The starting design is a nanobody set against a largely helical face of a metal-dependent hydrolase from Staphylococcus. All structures and binding effects described here come from computation, not experiment.

Target: MQQSDVISAAKKYMESIHQNDYTGHDIAHVYRVTALAKSIAENEGVNDTLVIELACLLHDTVDEKVVDANKQYVELKSFLSSLSLSTEDQEHILFIINNMSYRNGKNDHVTLSLEGQIVRDADRLDAIGAIGVCTNISICRTLW

Starting nanobody: EVQLVESGGGLVQAGGSLRLSCVASGISLSGKSMAWYRQPPGNERDWVATILDVGTFEADSVKGRFTVSRDNAKNTLYLQMNSLEPEDTATYYCWDVDDNIWGQGTLVTVSS

Predicted starting complex, target first:
Amino acid sequence: MQQSDVISAAKKYMESIHQNDYTGHDIAHVYRVTALAKSIAENEGVNDTLVIELACLLHDTVDEKVVDANKQYVELKSFLSSLSLSTEDQEHILFIINNMSYRNGKNDHVTLSLEGQIVRDADRLDAIGAIGVCTNISICRTLW
Amino acid sequence: EVQLVESGGGLVQAGGSLRLSCVASGISLSGKSMAWYRQPPGNERDWVATILDVGTFEADSVKGRFTVSRDNAKNTLYLQMNSLEPEDTATYYCWDVDDNIWGQGTLVTVSS
């Protein structure tokens, strides 16, 4: 399975999870975060972006606030195992997704890889952009 | 008590440079979403720059001239301002975005 096929499969999986998003807000958020993360990765000299892209595409496929979050997590793990990814990459993606959220300093002590930091930065920047910051950044203007 | 204290402002001629500092106490800046805002005289507060874990972002009006950085050992956020223009005249504020804590500001005046 080529890298482009893996990315396409992840996009389809993410879109199926968000299929009841009649406004497109959740899907648009995911694609903005992915685009922002790729831009940050380029700036940091990171050339192999597969883990970054997959973590971005999949980071909102488990909602910890709903009663079926454990079922969603098992489904995500199953999906990742269906891809042509090493066990190391699968575990890395899951670690990023599980530990990227900021909640009252709860994740202050978690050490993320550079890839994880890039994904978390992109998610934080999208949240900040939702409050008006992105109208002043050229890449954000193309995404909003 | 958590405090952010800005310093380094002053009067500078157009084309000059300044480096602003924002020293934090009572909180660690490591890994925080931190930003610089500015309020020109008689105007609203405008976003200038943001630093996250590894990424930095600057408003288009200052891109290429201003650089935000952080020194975790000194618990200090910096704004390096080069090629200053009279339109950069403002009170500059440090903001901990995650905790919604603002500094008191430092005045920068750029003369023609």
């Amino acid at each position: 399975m080529q890298q482009s096929d893996v990315i396409s499969a992840a996009k389809k999986y993410m879109e199926s999870i968000h299929q009841n998003d009649y406004t497109g807000h959740d899907i648009a958020h995911v694609y903005r975060v992915t685009a922002l993360a790729k831009s940050i990765a380029e700036n940091e000299g990171v050339n192999d972006t597969l883990v970054i892209e997959l973590a971005c595409l999949l980071h909102d496929t488990v909602d910890e606030k709903v009663v079926d979050a454990n079922k969603q997590y098992v489904e995500l793990k199953s999906f990742l195992s269906s891809l042509s990814l090493s066990t190391e990459d699968q575990e890395h993606i899951l670690f990023i997704i599980n530990n990227m959220s900021y909640r009252n300093g709860k994740n202050d002590h978690v050490t993320l890889s550079l890839e994880g930091q890039i994904v978390r930065d992109a998610d934080r920047l999208d949240a900040i952009g939702a409050i008006g910051v992105c109208t002043n950044i050229s890449i954000c203007r193309t995404l909003w | 008590e958590v405090q952010l204290v800005e310093s380094g402002g002053g009067l500078v001629q157009a084309g000059g440079s300044l480096r602003l500092s924002c020293v934090a106490s009572g909180i660690s800046l490591s890994g925080k979403s931190m930003a610089w805002y500015r309020q020109p005289p008689g105007n609203e507060r405008d976003w200038v720059a943001t630093i996250l874990d590894v990424g930095t972002f600057e408003a288009d009006s200052v891109k290429g001239r201003f650089t935000v950085s952080r020194d975790n050992a000194k618990n200090t956020l910096y704004l390096q301002m080069n090629s200053l223009e009279p339109e950069d005249t403002a009170t500059y504020y440090c903001w901990d975005v995650d905790d919604n804590i603002w500094g008191q500001g430092t005045l920068v005046t750029v003369s023609s």

Numbering runs sequentially along each chain, without an antibody scheme. The binder's CDR2 lies along the target helix carrying Gln117, Arg120, Asp121, Arg124 and Leu125. Its Asp53 pairs with both arginines, while the backbone of residues 53 to 55 hydrogen-bonds to target Asp121. CDR3 reaches the target's Tyr102 and Ile128, and framework Trp47 rests near target Val133. Each step modifies the best design so far, the parent.

## Step 1: positions 31, 34 and 57

With Gly31→Glu, Met34→Leu and Phe57→Tyr, computed binding goes up sharply, and this becomes the parent. In CDR2, Phe57 packs against target Ile40 and Leu125; tyrosine keeps both, reaches Val133 and hydrogen-bonds to Asp121. In CDR1, position 31 loses its backbone bond to target Arg124, and neither new residue makes a lasting contact. Tyrosine is a plausible contributor, but the pose also shifts, bringing binder Trp47 and Thr50 onto target Ile128.

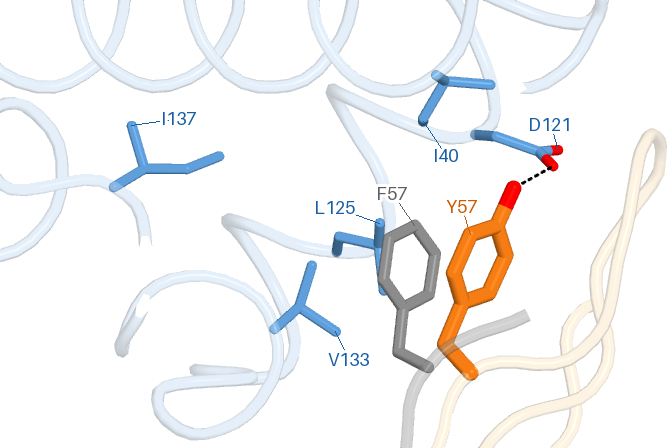
Phe57→Tyr beside target Ile40, Asp121, Leu125 and Val133, with the old side chain gray, the new one orange and target residues blue. Here and below, any dashes link polar atoms that lie close in one sampled model; the description keeps to bonds found in a majority of the models.

## Step 2: positions 57 and 99

Tyr57→Phe with Asp99→Ile is predicted to bind far worse. Without the hydroxyl, residue 57 loses its bond to target Asp121 and retains only Leu125. In CDR3, isoleucine packs on target Tyr102, which Asp99 only grazes. The losses around 57 seem the likelier cause.

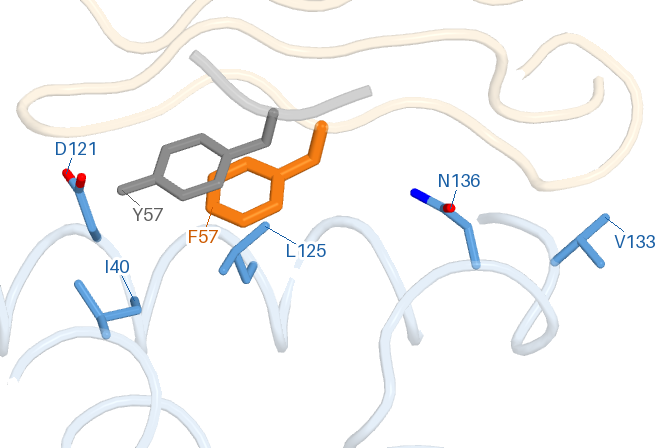
Tyr57→Phe with target Ile40, Asp121, Leu125 and Val133.

## Step 3: positions 54 and 98

Val54→Tyr with Asp98→Phe ranks far lower. No reliable pose emerges, so we can only consider what is removed. Val54 nestles among target Glu44, Gln117, Ile118 and Asp121, while Asp98 lies against Tyr102 and forms a salt bridge with Arg124. Phenylalanine cannot supply that charge.

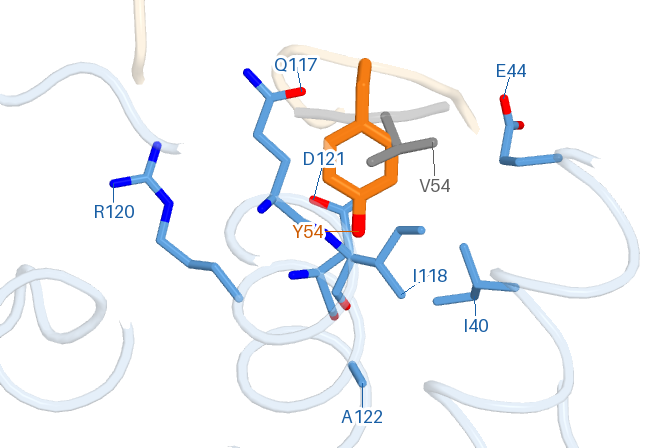
Val54→Tyr laid onto the parent's pose, near target Glu44, Gln117, Ile118 and Asp121.

## Step 4: positions 52, 98 and 99

Computed binding drops steeply with Leu52→Val, Asp98→Asn and Asp99→Glu, and the placement is again uncertain. The parent's Leu52 covers target Asp121, Arg124 and Leu125, which the shorter valine may not span. Asparagine keeps the shape of Asp98 without its charge, and glutamate lengthens a residue that is hardly engaged.

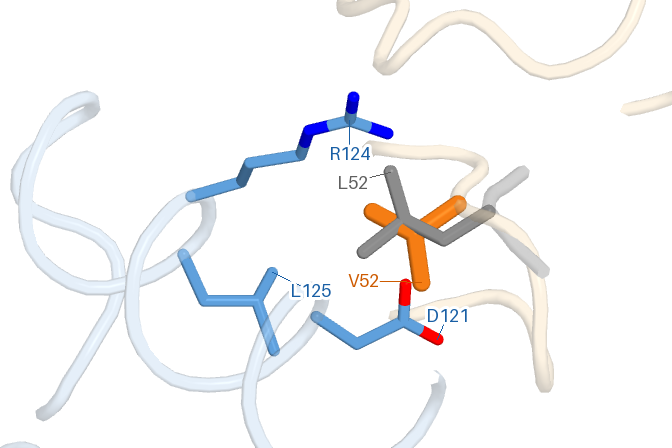
Leu52→Val with target Asp121, Arg124 and Leu125.

## Step 5: positions 33 and 98

Ser33→Glu and Asp98→Met together are predicted to impair binding. In a shifted pose, Glu33 turns the serine's hydrogen bond with target Arg124 into a salt bridge. Met98 still touches target Tyr102 but gives up the bridge to that arginine. Apparently an acid in CDR1 does not simply substitute for the one in CDR3.

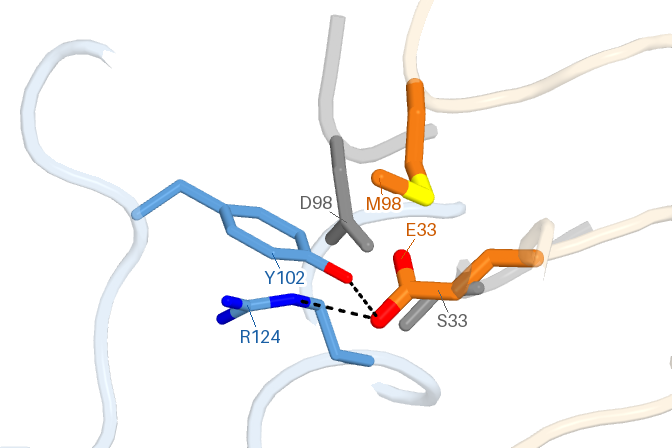
Asp98→Met and Ser33→Glu with target Tyr102 and Arg124.

## Step 6: positions 52, 54 and 57

The variant carrying Leu52→Gln, Val54→Leu and Tyr57→Leu ranks lower. As the binder shifts, Gln52 hydrogen-bonds to the target's Asp121 backbone but leaves Arg124 and Leu125. Leu54 keeps most of valine's neighbours and adds target Leu114, while Leu57 abandons the tyrosine's site for Leu143 and Trp144. Uncovering target Leu125 may be part of the cost.

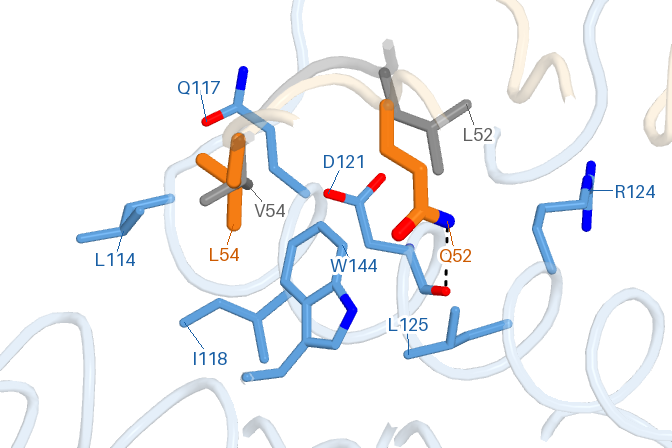
Val54→Leu and Leu52→Gln among target Leu114, Gln117, Asp121, Arg124 and Leu125.

## Step 7: positions 54, 57 and 99

Val54→Leu, Tyr57→Leu and Asp99→Ile leave computed binding about level, so the parent stays. The pose moves: Leu54 again reaches target Leu114, Leu57 holds Leu125 and adds Ile139, and Ile99 meets Tyr102. The Tyr57 hydrogen bond is evidently dispensable in this combination. Comparison with step 6 points to Gln52 as the liability there, although position 99 also differs.

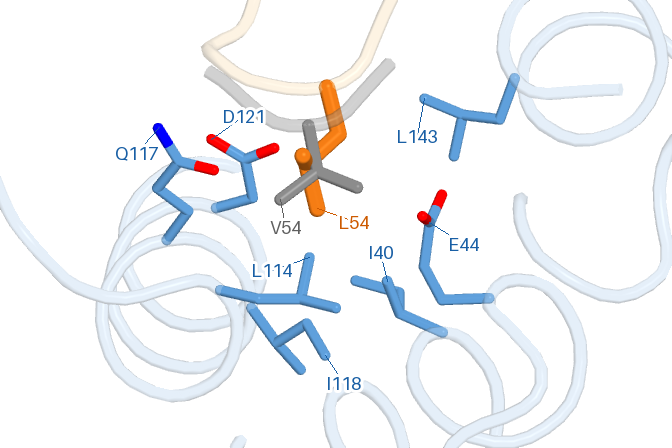
Val54→Leu near target Glu44, Leu114, Gln117 and Ile118.

## Step 8: positions 53 and 57

Asp53→Pro with Tyr57→Ser is predicted to bind much worse. The model cannot place this binder with confidence. Proline removes the salt bridge to target Arg120 and has no backbone NH to offer Asp121, and serine is probably too small to cover Leu125. Either could unseat CDR2.

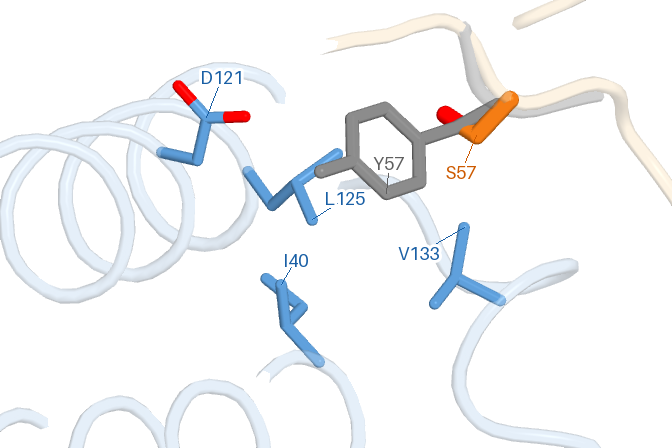
Tyr57→Ser laid onto the parent's pose, with target Ile40, Asp121, Leu125 and Val133.

## Step 9: positions 31, 52 and 99

Computed binding goes down with Glu31→Arg, Leu52→Arg and Asp99→Ser. Residues 31 and 99 stay largely unengaged. Arg52 leaves target Arg124 and Leu125 to pair with Glu44 and Asp121, and the shifted binder loses the packing of Trp47 and Thr50 on target Ile128. The new salt bridges seem not to repay that lost hydrophobic contact.

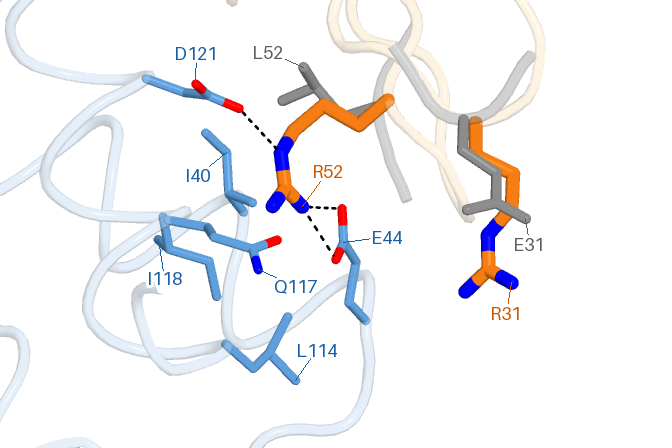
Leu52→Arg and Glu31→Arg, with the old binder laid onto the new pose, near target Ile40, Glu44 and Asp121.

## Step 10: positions 32 and 53

Lys32→Leu with Asp53→Gly ranks about the same, and the parent is retained. Neither residue at 32 holds the target. Gly53 loses target Gln117 and the Arg120 salt bridge but keeps the backbone bond to Asp121. It also removes a negative charge close to Asp121, so relieved repulsion may offset the loss.

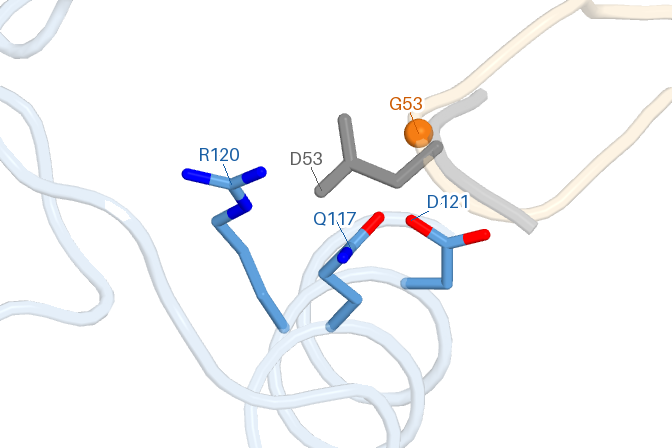
Asp53→Gly with target Gln117, Arg120 and Asp121.

## Step 11: positions 55 and 99

Gly55→Glu and Asp99→Arg are predicted to impair binding severely. No dependable pose is found. The parent's Gly55 bonds to target Asp121 through its backbone; glutamate could strain the turn and would add an acid near Asp121 and Glu44. Arg99 reverses a charge at the edge of the interface and may share the blame.

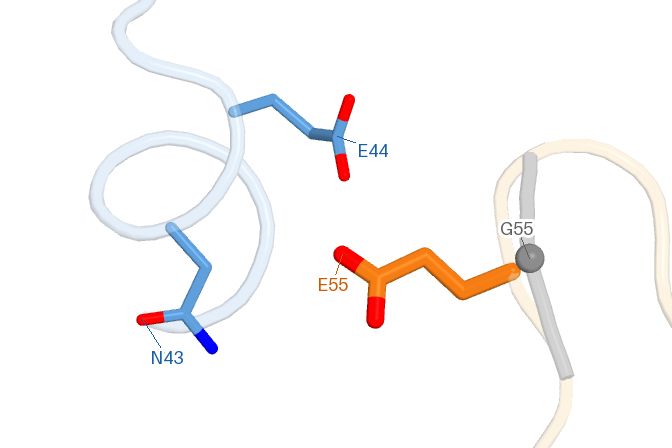
Gly55→Glu near target Asn43 and Glu44.

## Step 12: positions 54 and 95

With Val54→His and Trp95→Leu, the design ranks far lower. Its placement is too uncertain to read contacts from. Histidine puts a polar ring where valine meets target Ile118, and leucine shrinks the CDR3 surface lying on Ile128. We cannot tell which matters more.

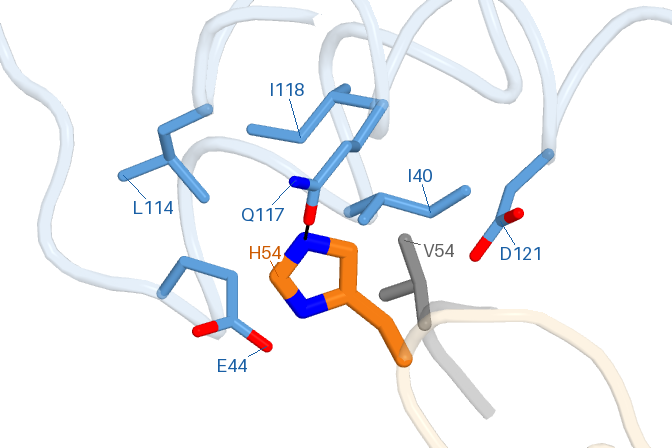
Val54→His among target Glu44, Gln117, Ile118 and Asp121.

## Step 13: positions 33 and 57

Computed binding falls a long way with Ser33→Asn and Tyr57→Ile. Asn33 touches target Arg124 without the serine's hydrogen bond, and Ile57 keeps only Leu125. The pose shifts, pulling binder Trp47 off target Ile128 and binder Leu52 off Arg124. Since leucine at 57 is tolerated in step 7, this wider loss of packing may matter more than the missing hydroxyl.

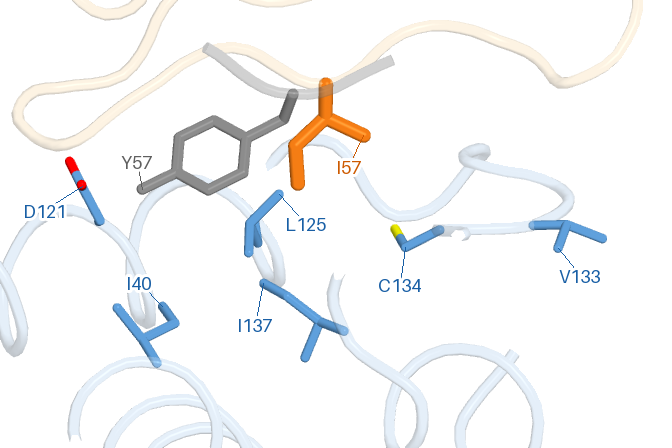
Tyr57→Ile with target Ile40, Asp121, Leu125 and Val133.

## Step 14: positions 28 and 33

Ser28→Thr with Ser33→Gly is predicted to improve binding, and both are carried forward. Position 28 stays off the target, and Gly33 only brushes Arg124 where serine hydrogen-bonds to it. As the binder resettles, its Glu31 backbone takes up that arginine, and framework Tyr37 and Trp47 reach target Ile131 and Asn136. Glycine may make room for this seating, though the contacts do not clearly explain the gain.

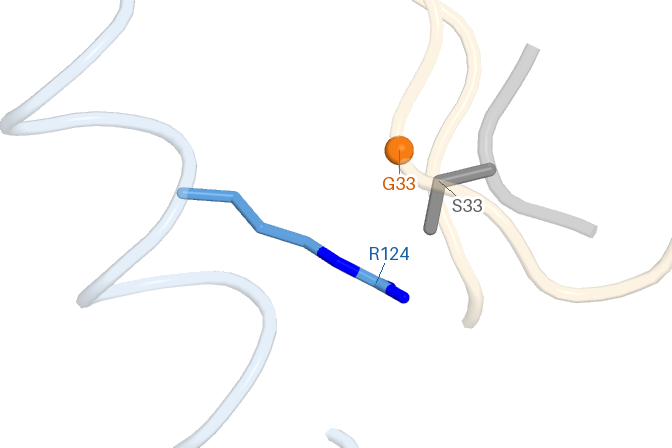
Ser33→Gly beside target Arg124.

## Step 15: positions 54 and 99

Val54→Arg with Asp99→Ser ranks higher and becomes the parent. Arg54 gives up valine's contacts with target Ile40 and Ile118, but keeps Leu114 and the backbone bond to Asp121. It adds a salt bridge to Glu44 and a hydrogen bond to Gln117, suggesting that a long, flexible base suits this partly acidic site. Ser99 and Asp98 settle against target Tyr102, and binder Lys32 pairs with target Asp108, so both replacements may contribute.

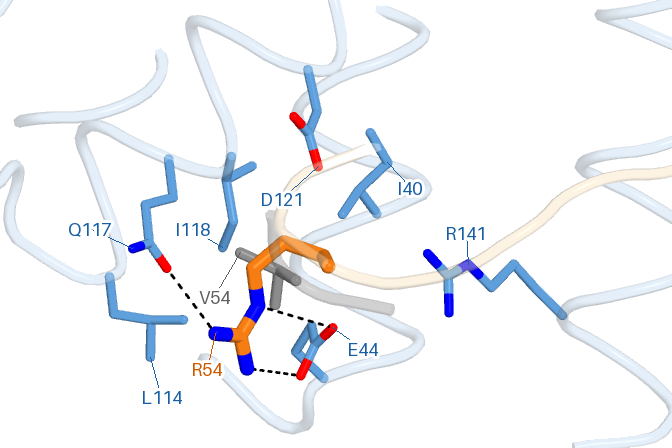
Val54→Arg with target Glu44, Leu114, Gln117 and Asp121.

## Step 16: positions 31, 53 and 54

The combination of Glu31→Leu, Asp53→Leu and Arg54→Trp is predicted to bind far worse. Leu31 loses the backbone bond to target Arg124, Leu53 the salt bridges to Arg120 and Arg124, and Trp54 the bridge to Glu44. Tryptophan still packs in the site, and binder Tyr57 regains a hydrogen bond to target Asp121 in the shifted pose. Neither seems to compensate for the lost charge pairs.

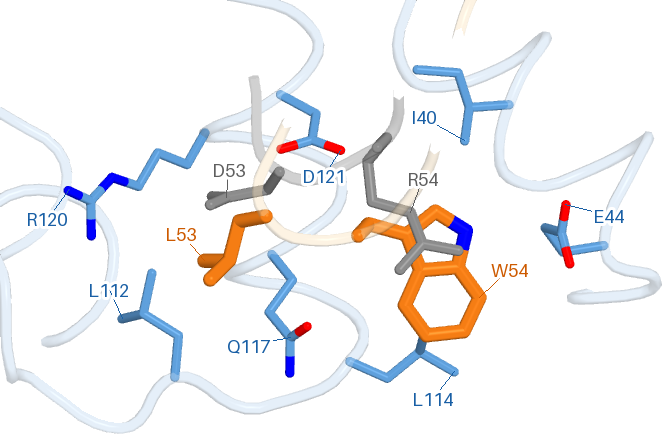
Arg54→Trp and Asp53→Leu near target Glu44, Gln117, Arg120 and Asp121.

## Step 17: positions 54 and 57

Arg54→His with Tyr57→Leu lowers computed binding. His54 hydrogen-bonds to target Glu44 and Gln117 but lacks the salt bridge and the Leu114 contact, as might be expected of a shorter, mostly neutral side chain. Residue 57, whose only partner in this parent is target Leu125, moves to Thr142 and Leu143. Either loss could account for the result.

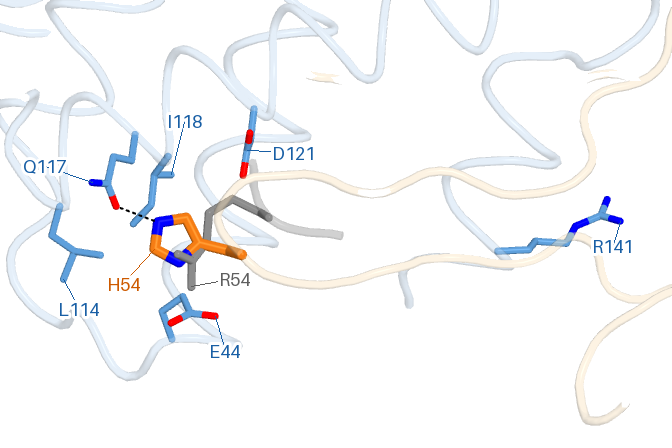
Arg54→His with target Glu44, Leu114, Gln117 and Asp121.

## What the target wants

The best design comes from step 15. It ranks far above the start, has a confidently modelled interface, and carries Ser28→Thr, Gly31→Glu, Ser33→Gly, Met34→Leu, Val54→Arg, Phe57→Tyr and Asp99→Ser.

Final nanobody: EVQLVESGGGLVQAGGSLRLSCVASGITLSEKGLAWYRQPPGNERDWVATILDRGTYEADSVKGRFTVSRDNAKNTLYLQMNSLEPEDTATYYCWDVDSNIWGQGTLVTVSS

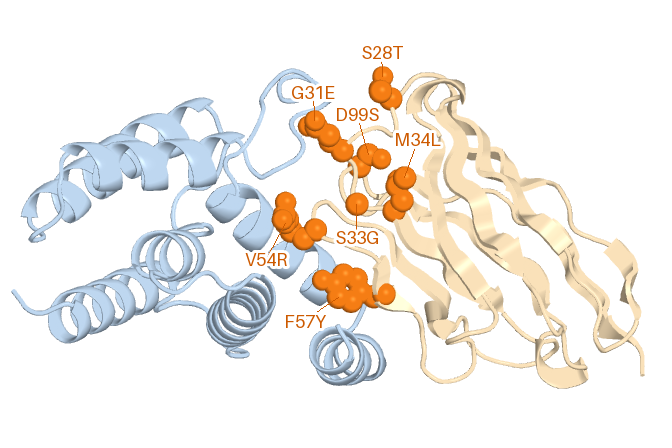
The final complex, with the target pale blue, the binder pale orange and side chains that differ from the start as orange spheres.

Because the replacements come in groups, preferences at single positions are inferences. The predictions favor a CDR2 backbone that hydrogen-bonds to target Asp121, with hydrophobic cover beside it: binder Leu52 and Tyr57 on target Leu125, and Trp47, Thr50, Trp95 and Val97 around target Ile128. Leucine can serve at 57 in one setting, and the tyrosine's hydrogen bond is absent from the final pose.

Around that core, they favor matched charges: binder Arg54 against target Glu44, and binder Asp98 against target Arg124. Asp53 pairs with the target's arginines too, though glycine is tolerated there. Small residues suit the best design at 33 and 99.

The predictions argue against shortening Leu52 or making it polar, neutralizing Asp98, or placing an aromatic ring at 54, proline at 53 or glutamate at 55. They also give little reward for a new salt bridge that comes at the expense of the hydrophobic core.